# Recognition of a Sphingobium DUF192 protein by a nanobody

The target is a DUF192 domain-containing protein from an unclassified Sphingobium. Its binding site combines several strands, a helix and neighboring loops, with hydrophobic side chains lying among charged ones. The binder is a nanobody of 117 residues.

Target sequence: MEVALTERQQEQGLMFRKSLAPEGGMLFPMDPPRTASFWMKNTLIPLDMLFIHTDGSIAFLKANAAPYSREPVSAGIPVAAVLELRGGRAAELGIGEGDHVQWGDCTASAPASPLNFCPG

Starting nanobody sequence: QVQLQESGGGLVQPGGSLRLSCAASGFIDSSNAFRWYRQAPGEEREFVAFIYSAVGILNYADSVKGRFTISRDNGKNTLYLQMNSLKPEDTAVYFCVAIRNPTNQSWGQGTQVTVSS

The predicted pose of the binder on its target:
């Protein structure tokens, strides 16, 4: 999984990717949390968009966002992160709203890192 | 094909703890998600916990939240279920399941957990 930390990385996202492996994805952390708006501009493959609440739960899931769509996608609330997966992947694994997300080293002794997403 | 073997079940008093293990072998990689299910005699199989560590997704049944913890040891291809504060209603055969996609799922044989005074 990739992490988009900078404004440039988040603006680029998964644009121009011709494929995404089944285990692939991109996490877009937002510190502080904000109302995020995502789209499929210049995006060649379908994506699932998972909007993640500050408690780590998936608040909103847009399944199979259409390639090239310029329709903005938002949860309509401040979120702590967005996770993008290959389109249809959430359904393949039974992932849905209410499931929880964490990433990186979330042990109590772990040093702080912008690559860690440890809600709760 | 993925092959799964559960272990760590047994008899425990209410309030006790057990740690179940699920050893995975065969073709397994980071694209696999894992579930624990349980089944008491005469009942339907019940979802217990889910982990997809490739992107850090997990979930629990309401009945076990705060008491059970699912984890995966990346170095050993082993899935764990730490069960604390066990109750008689947790008595069941526990199964691990490896999932790559809806048509590619592998089940273990199960391990018995009995919570009784």
């Amino acid at each position: 999984m990739e992490v988009a930390l900078t404004e440039r990385q988040q603006e680029q996202g998964l644009m121009f990717r011709k494929s995404l492996a089944p285990e692939g994805g991109m996490l877009f952390p937002m510190d502080p949390p904000r109302t995020a708006s995502f789209w499929m501009k210049n995006t060649l493959i379908p994506l699932d968009m998972l909007f993640i609440h500050t408690d780590g739960s998936i608040a909103f899931l847009k399944a199979n966002a259409a390639p090239y769509s310029r329709e903005p996608v938002s949860a309509g609330i401040p979120v702590a992160a967005v996770l993008e997966l290959r389109g249809g992947r959430a359904a393949e694994l039974g992932i849905g709203e209410g499931d929880h997300v964490q990433w990186g080293d979330c042990t109590a002794s772990a040093p702080a890192s912008p690559l860690n997403f440890c809600p709760g | 094909q993925v092959q799964l073997q559960e272990s760590g079940g047994g008899l425990v008093q209410p309030g006790g703890s057990l740690r179940l293990s699920c050893a995975a072998s065969g073709f397994i990689d980071s694209s696999n998600a894992f579930r624990w299910y349980r089944q008491a005699p005469g009942e339907e199989r019940e979802f217990v916990a889910f982990i997809y560590s490739a992107v850090g997704i997990l979930n629990y049944a309401d009945s076990v939240k705060g008491r059970f913890t699912i984890s995966r040891d990346n170095g050993k291809n082993t899935l764990y279920l730490q069960m604390n504060s066990l109750k008689p209603e947790d008595t069941a055969v526990y199964f691990c399941v490896a999932i790559r996609n809806p048509t590619n799922q592998s089940w273990g044989q199960g391990t018995q957990v009995t919570v009784s005074s």

All structures and outcomes described here are computed predictions, not measurements, and real binding may differ. Residues are numbered sequentially along each chain, not by an antibody scheme.

At the start, the nanobody's CDR2 pairs its backbone with the target strand bearing H100 and Q102, and covers the hydrophobic target residues L83, L85, L93 and I95. CDR1 and CDR3 meet the target helix around R89. Each mutant is made from and compared with the best design so far, called the parent.

## The CDR2 hairpin

The mutation A54F puts an aromatic ring in place of a binder methyl group that rests against target E23. It is predicted to be harmful. The ring keeps that contact and reaches target M1, but binder S30 leaves E23, and binder Y52 loses its hydrogen bonds to target P22 and R89. The added bulk probably shifts the neighboring residues.

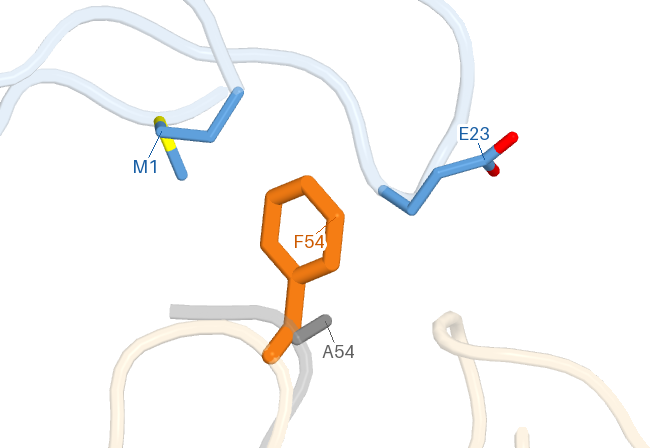
A54F beside target M1 and E23, with the old side chain in gray, the new one in orange and target residues in blue. Throughout, dashed lines are the polar contacts of just the one model drawn; the description keeps to bonds found in a majority of the models.

Y52D and I57T are made together. In the parent, Y52 lies against target L93 and hydrogen bonds to target R89 and the P22 backbone, while binder I57 touches target L83 and I95. The pair is predicted to be very harmful, and the nanobody can no longer be placed reliably. Both mutations remove nonpolar surface from a hydrophobic patch, a plausible cause, though this mutant cannot apportion the loss.

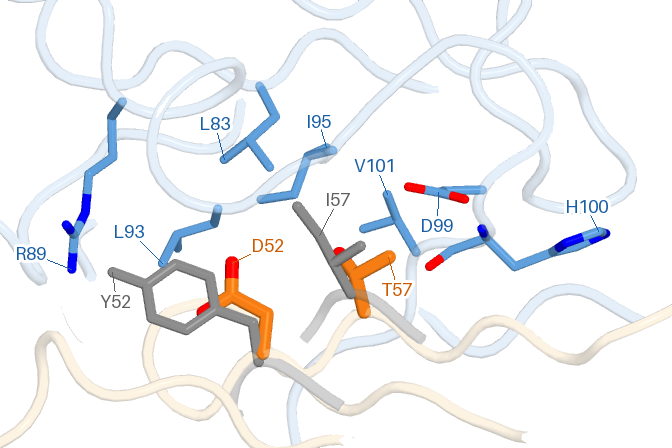
Y52D and I57T laid onto the parent's pose, with target L83, R89, L93, I95 and D99 to V101.

Binder N59 touches target D99 and hydrogen bonds to it, and N59K places a positive charge there. The prediction is that this is harmless but brings no gain, so the parent is retained. Lysine forms a salt bridge with D99, which may be worth no more than the original hydrogen bond once the flexible side chain is ordered and partly stripped of water.

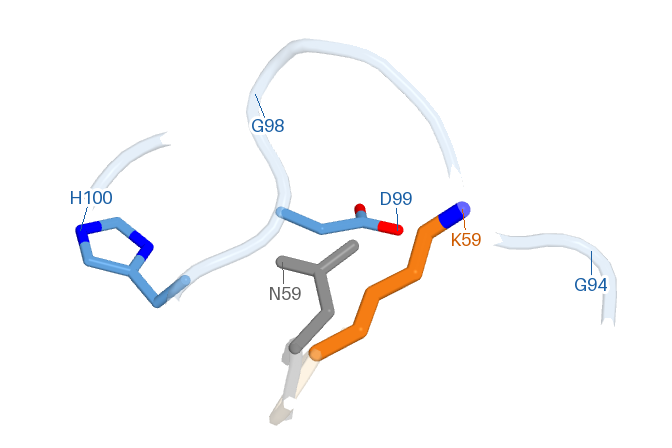
N59K with target G94, G98, D99 and H100.

V55L and G56V enlarge adjacent binder residues. V55 sits among target M1, L83 and L85, and G56 shares a backbone hydrogen bond with target Q102. Together they are predicted to be harmful. L55 trades target L85 for V101 and W103, and V56 keeps the backbone bond while leaning on Q102. Binder L58 loses its own contact with Q102, so crowding along the strand may be involved, but neither mutation is isolated here.

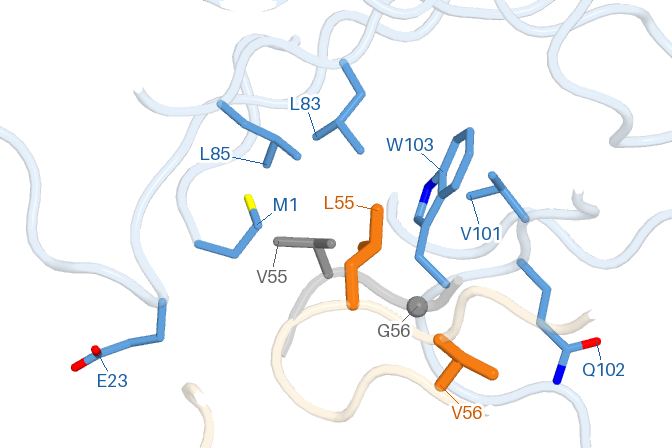
V55L and G56V with target M1, E23, L83, L85 and V101 to W103.

## The paired strand and the hydrophobic patch

Binder L58 pairs its backbone with target H100 and lays its side chain on Q102. Trimming it by L58A is predicted to be harmful. The backbone bond survives, but the Q102 contact disappears and binder V55 slips off target L85. Strand pairing here seems to benefit from a side chain large enough to cover the target's.

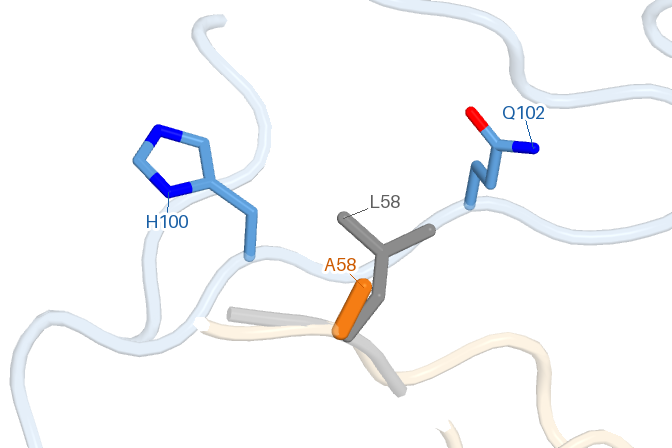
L58A opposite target H100 and Q102.

Y52D is now made alone, removing the binder ring that meets target P22, R89 and L93. The predicted effect is very harmful, and again no dependable binding arrangement emerges. This mutation is therefore sufficient for a large loss without I57T. Although aspartate complements the charge of R89, it is probably too short and polar to replace a ring that both covers a leucine and reaches the target backbone.

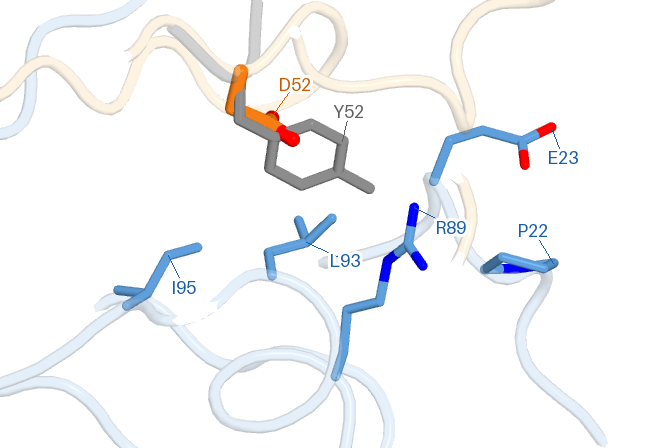
Y52D with target P22, E23, R89, L93 and I95.

G56D adds an acidic side chain where the binder meets target Q102 through backbone alone. It is predicted to be harmful. Aspartate preserves the bond and touches Q102, yet binder S30 and A54 both part from target E23. Since both mutants lacking G56 fare worse, the turn may need glycine's small size or its unusual backbone freedom.

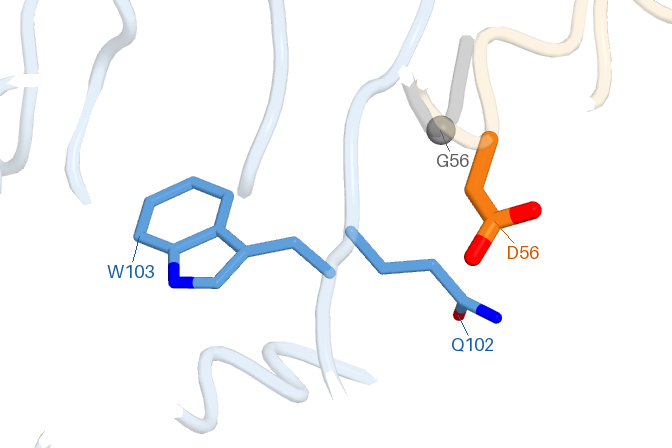
G56D beside target Q102 and W103.

F50N and L58P replace the binder ring that touches target I95 and the leucine that pairs with target H100 and covers Q102. The combination is predicted to be severely harmful, leaving the nanobody's position uncertain. Proline lacks the amide hydrogen used in strand pairing, and asparagine is a poor partner for isoleucine. Either could account for the result.

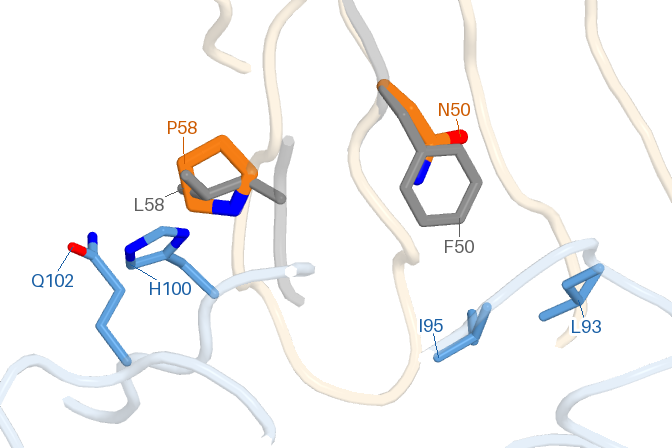
F50N and L58P laid onto the parent's pose, with target L93, I95, H100 and Q102.

V55R introduces a long, charged side chain where the binder's valine nestles against target M1, L83 and L85. This is predicted to be very harmful. Arginine retains those contacts and even hydrogen bonds to the backbone of target E23 and G24, while binder A54 loses E23. The new bonds probably fail to repay the cost of confining a charge among hydrophobic residues.

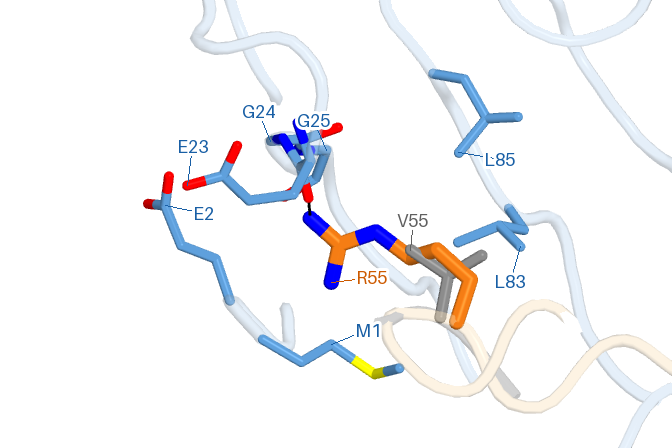
V55R with target M1, E2, E23 to G25, L83 and L85.

## The helix and strand flanks

In CDR3, binder P102 rests on E92 of the target helix. P102K is predicted to be harmless, leaving the design about level with the parent, and is not kept. Lysine touches target A91 instead and forms no salt bridge with E92. A nearby opposite charge does not guarantee an ion pair.

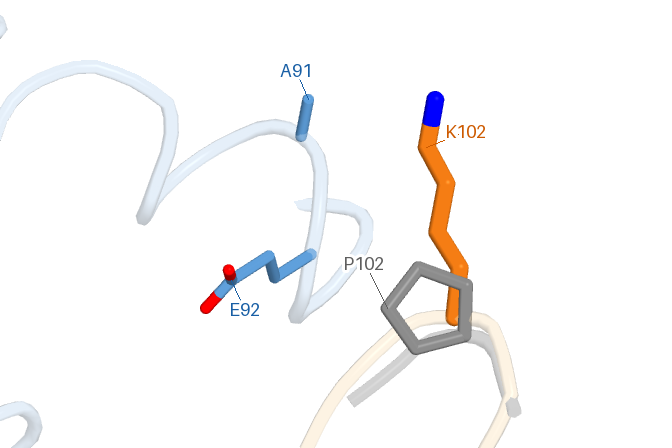
P102K beside target A91 and E92.

L58Y exchanges the binder leucine that covers target Q102 and pairs with H100 for an aromatic residue. It is predicted to be very helpful, and this mutant becomes the parent. Tyrosine keeps the backbone bond and the Q102 contact, and now also lies against H100, with no contact lost elsewhere. Its broad, flat ring probably covers this face of the strand more fully than leucine, which in turn covers more than alanine.

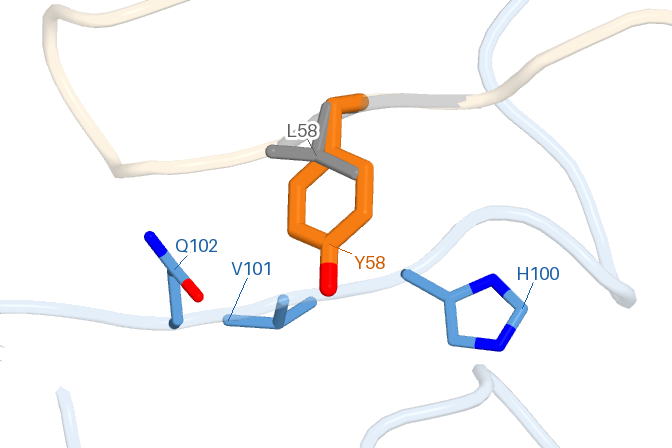
L58Y opposite target H100, V101 and Q102.

## CDR2 and CDR1 near the target's loops

A54E places a carboxylate on the binder residue that touches target E23. The prediction is a very harmful change. E54 still contacts E23, while binder V55 moves from target L85 to W103. Repulsion between the glutamates is a likely cause, and together with A54F the result suggests that a small, neutral residue fits best.

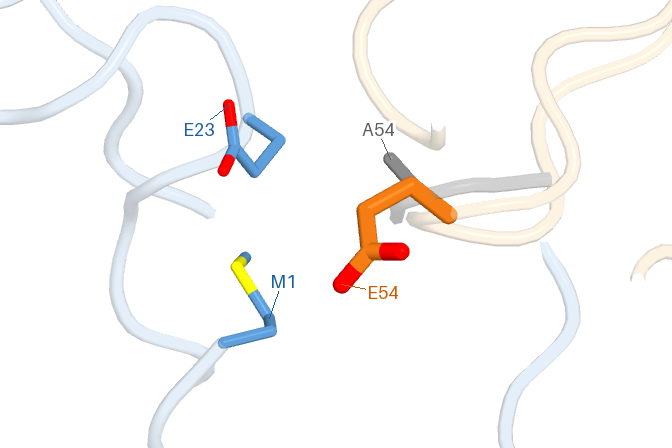
A54E with target M1 and E23.

F50Y adds only a hydroxyl to the binder ring resting on target I95. It is predicted to be very harmful. Tyrosine keeps I95 and gains a hydrogen bond to target D99, but binder A33 loses target L93, V55 loses target L85, and Y52 loses target R89. Accommodating the hydroxyl may displace the binder across the wider site.

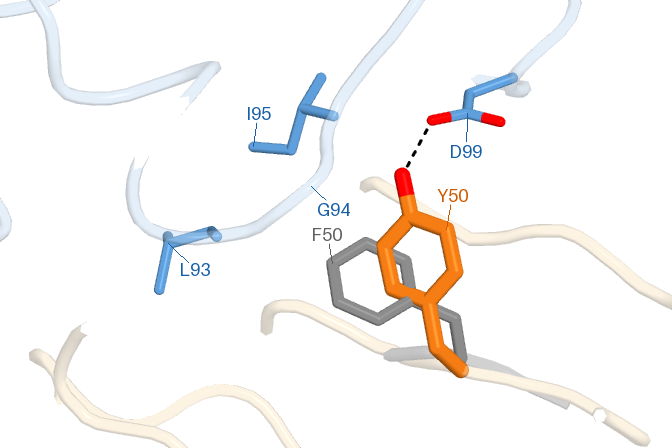
F50Y with target L93, G94, I95 and D99.

Binder S53 only grazes target W103, and S53T gives it an extra methyl group. A harmful effect is predicted. Threonine makes no consistent contact with the target, while binder S30, Y52 and I57 lose their contacts with target E23, P22 and L83, respectively. The effect looks indirect, perhaps because a branched side chain alters the shape of CDR2.

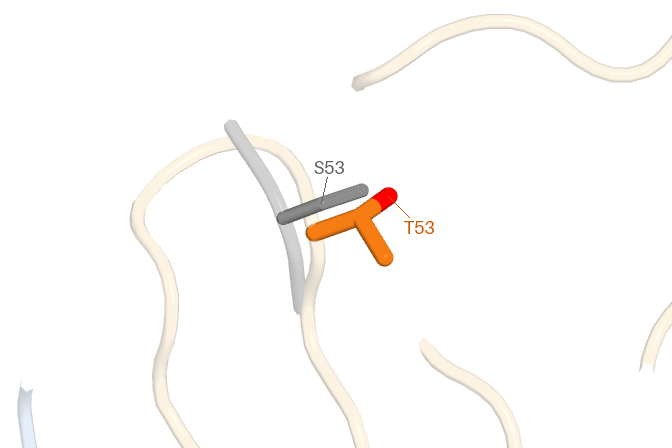
S53T, with no target residue near enough to be drawn.

S31Y is combined with the reversion Y58L. Binder S31 hydrogen bonds through its backbone to target R89, and Y58 covers target H100 and Q102. The mutations are jointly predicted to be very harmful. Y31 finds no lasting partner on the target, L58 no longer covers H100, and binder Y52 shifts its hydrogen bonding to target E23. Undoing L58Y could explain much of the loss, so the effect of S31Y alone is unknown.

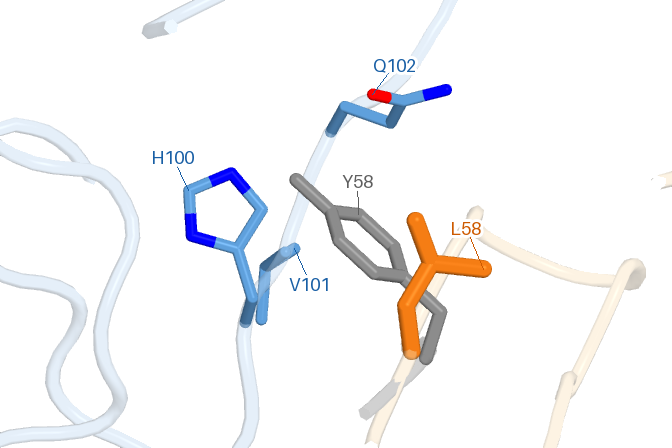
Y58L opposite target H100, V101 and Q102.

## The CDR2 tip and CDR3

V55L is next paired with R100Y. Binder V55 touches target M1, L83 and L85, and the backbone of binder R100 hydrogen bonds to target R89. The pair is predicted to be helpful, and both mutations pass into the parent. L55 keeps M1 and L85 but not L83, while Y100 preserves the backbone bond and adds contact with target P22. A ring against proline and the removal of a positive charge near R89 could both contribute, but neither mutation is tested alone. The bond from binder Y52 to R89 vanishes here, as in many poorer mutants, so its loss alone is a weak explanation for their outcomes.

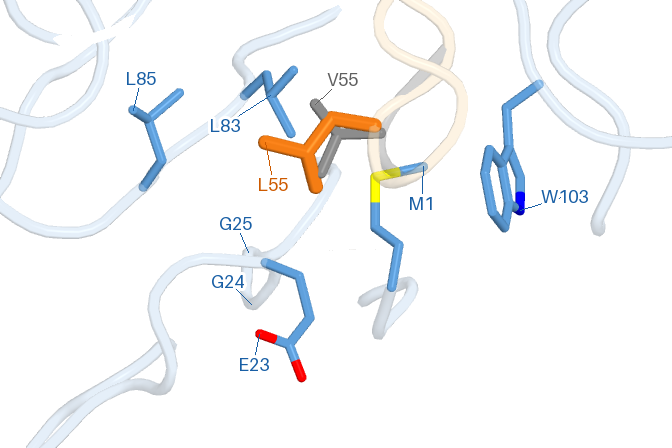
V55L with target M1, E23 to G25, L83, L85 and W103.

Binder I99 makes only marginal contact with target E92 and L93. Its replacement in I99R is predicted to be helpful and is kept. Arginine lies along L93 and hydrogen bonds to the backbone of target A91 and E92, although binder S30 and A33 lose their contacts with target E23 and L93. Carbonyl groups at the end of a helix often lack partners, and the guanidinium group plausibly caps them.

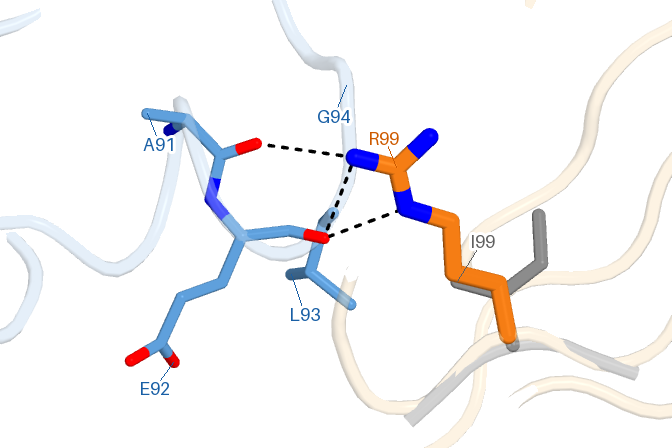
I99R with target A91, E92, L93 and G94.

## The assembled interface

The best design overall carries V55L, L58Y, I99R and R100Y. It is predicted to be far better than the starting nanobody, and its interface is modelled with confidence.

Final nanobody sequence: QVQLQESGGGLVQPGGSLRLSCAASGFIDSSNAFRWYRQAPGEEREFVAFIYSALGIYNYADSVKGRFTISRDNGKNTLYLQMNSLKPEDTAVYFCVARYNPTNQSWGQGTQVTVSS

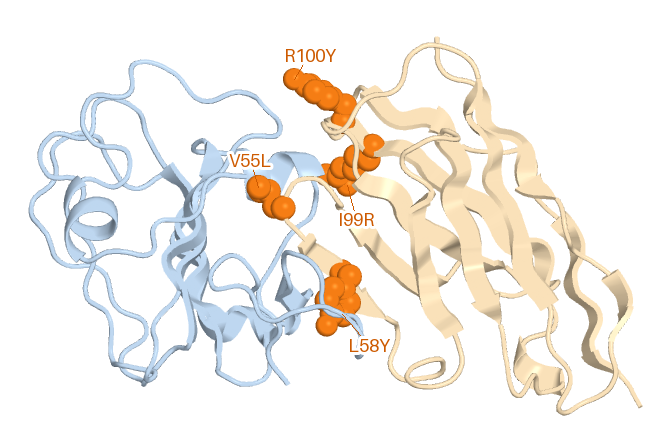
The final complex, with the target in pale blue, the binder in pale orange and side chains that differ from the start as orange spheres.

The predictions favor a binder whose CDR2 carries most of the interface. Its backbone pairs with the target strand at positions 56 and 58, with glycine preferred at 56 and tyrosine at 58 to cover target H100 and Q102. The hydrophobic patch is served by binder F50, Y52, I57 and an aliphatic residue at 55, with small residues at 53 and 54. In CDR3, arginine is favored at 99 to reach the helix backbone, and tyrosine at 100 is favored at least alongside L55. Lysine at binder position 59 or 102 is tolerated without benefit.

The predictions disfavor bulk or negative charge at binder position 54, arginine at 55, aspartate at 52, a hydroxyl on the ring at 50, and a shortened side chain at 58. They also caution against judging a mutation by a new hydrogen bond alone, since bonds gained by putting polar groups against the hydrophobic patch come with large predicted losses.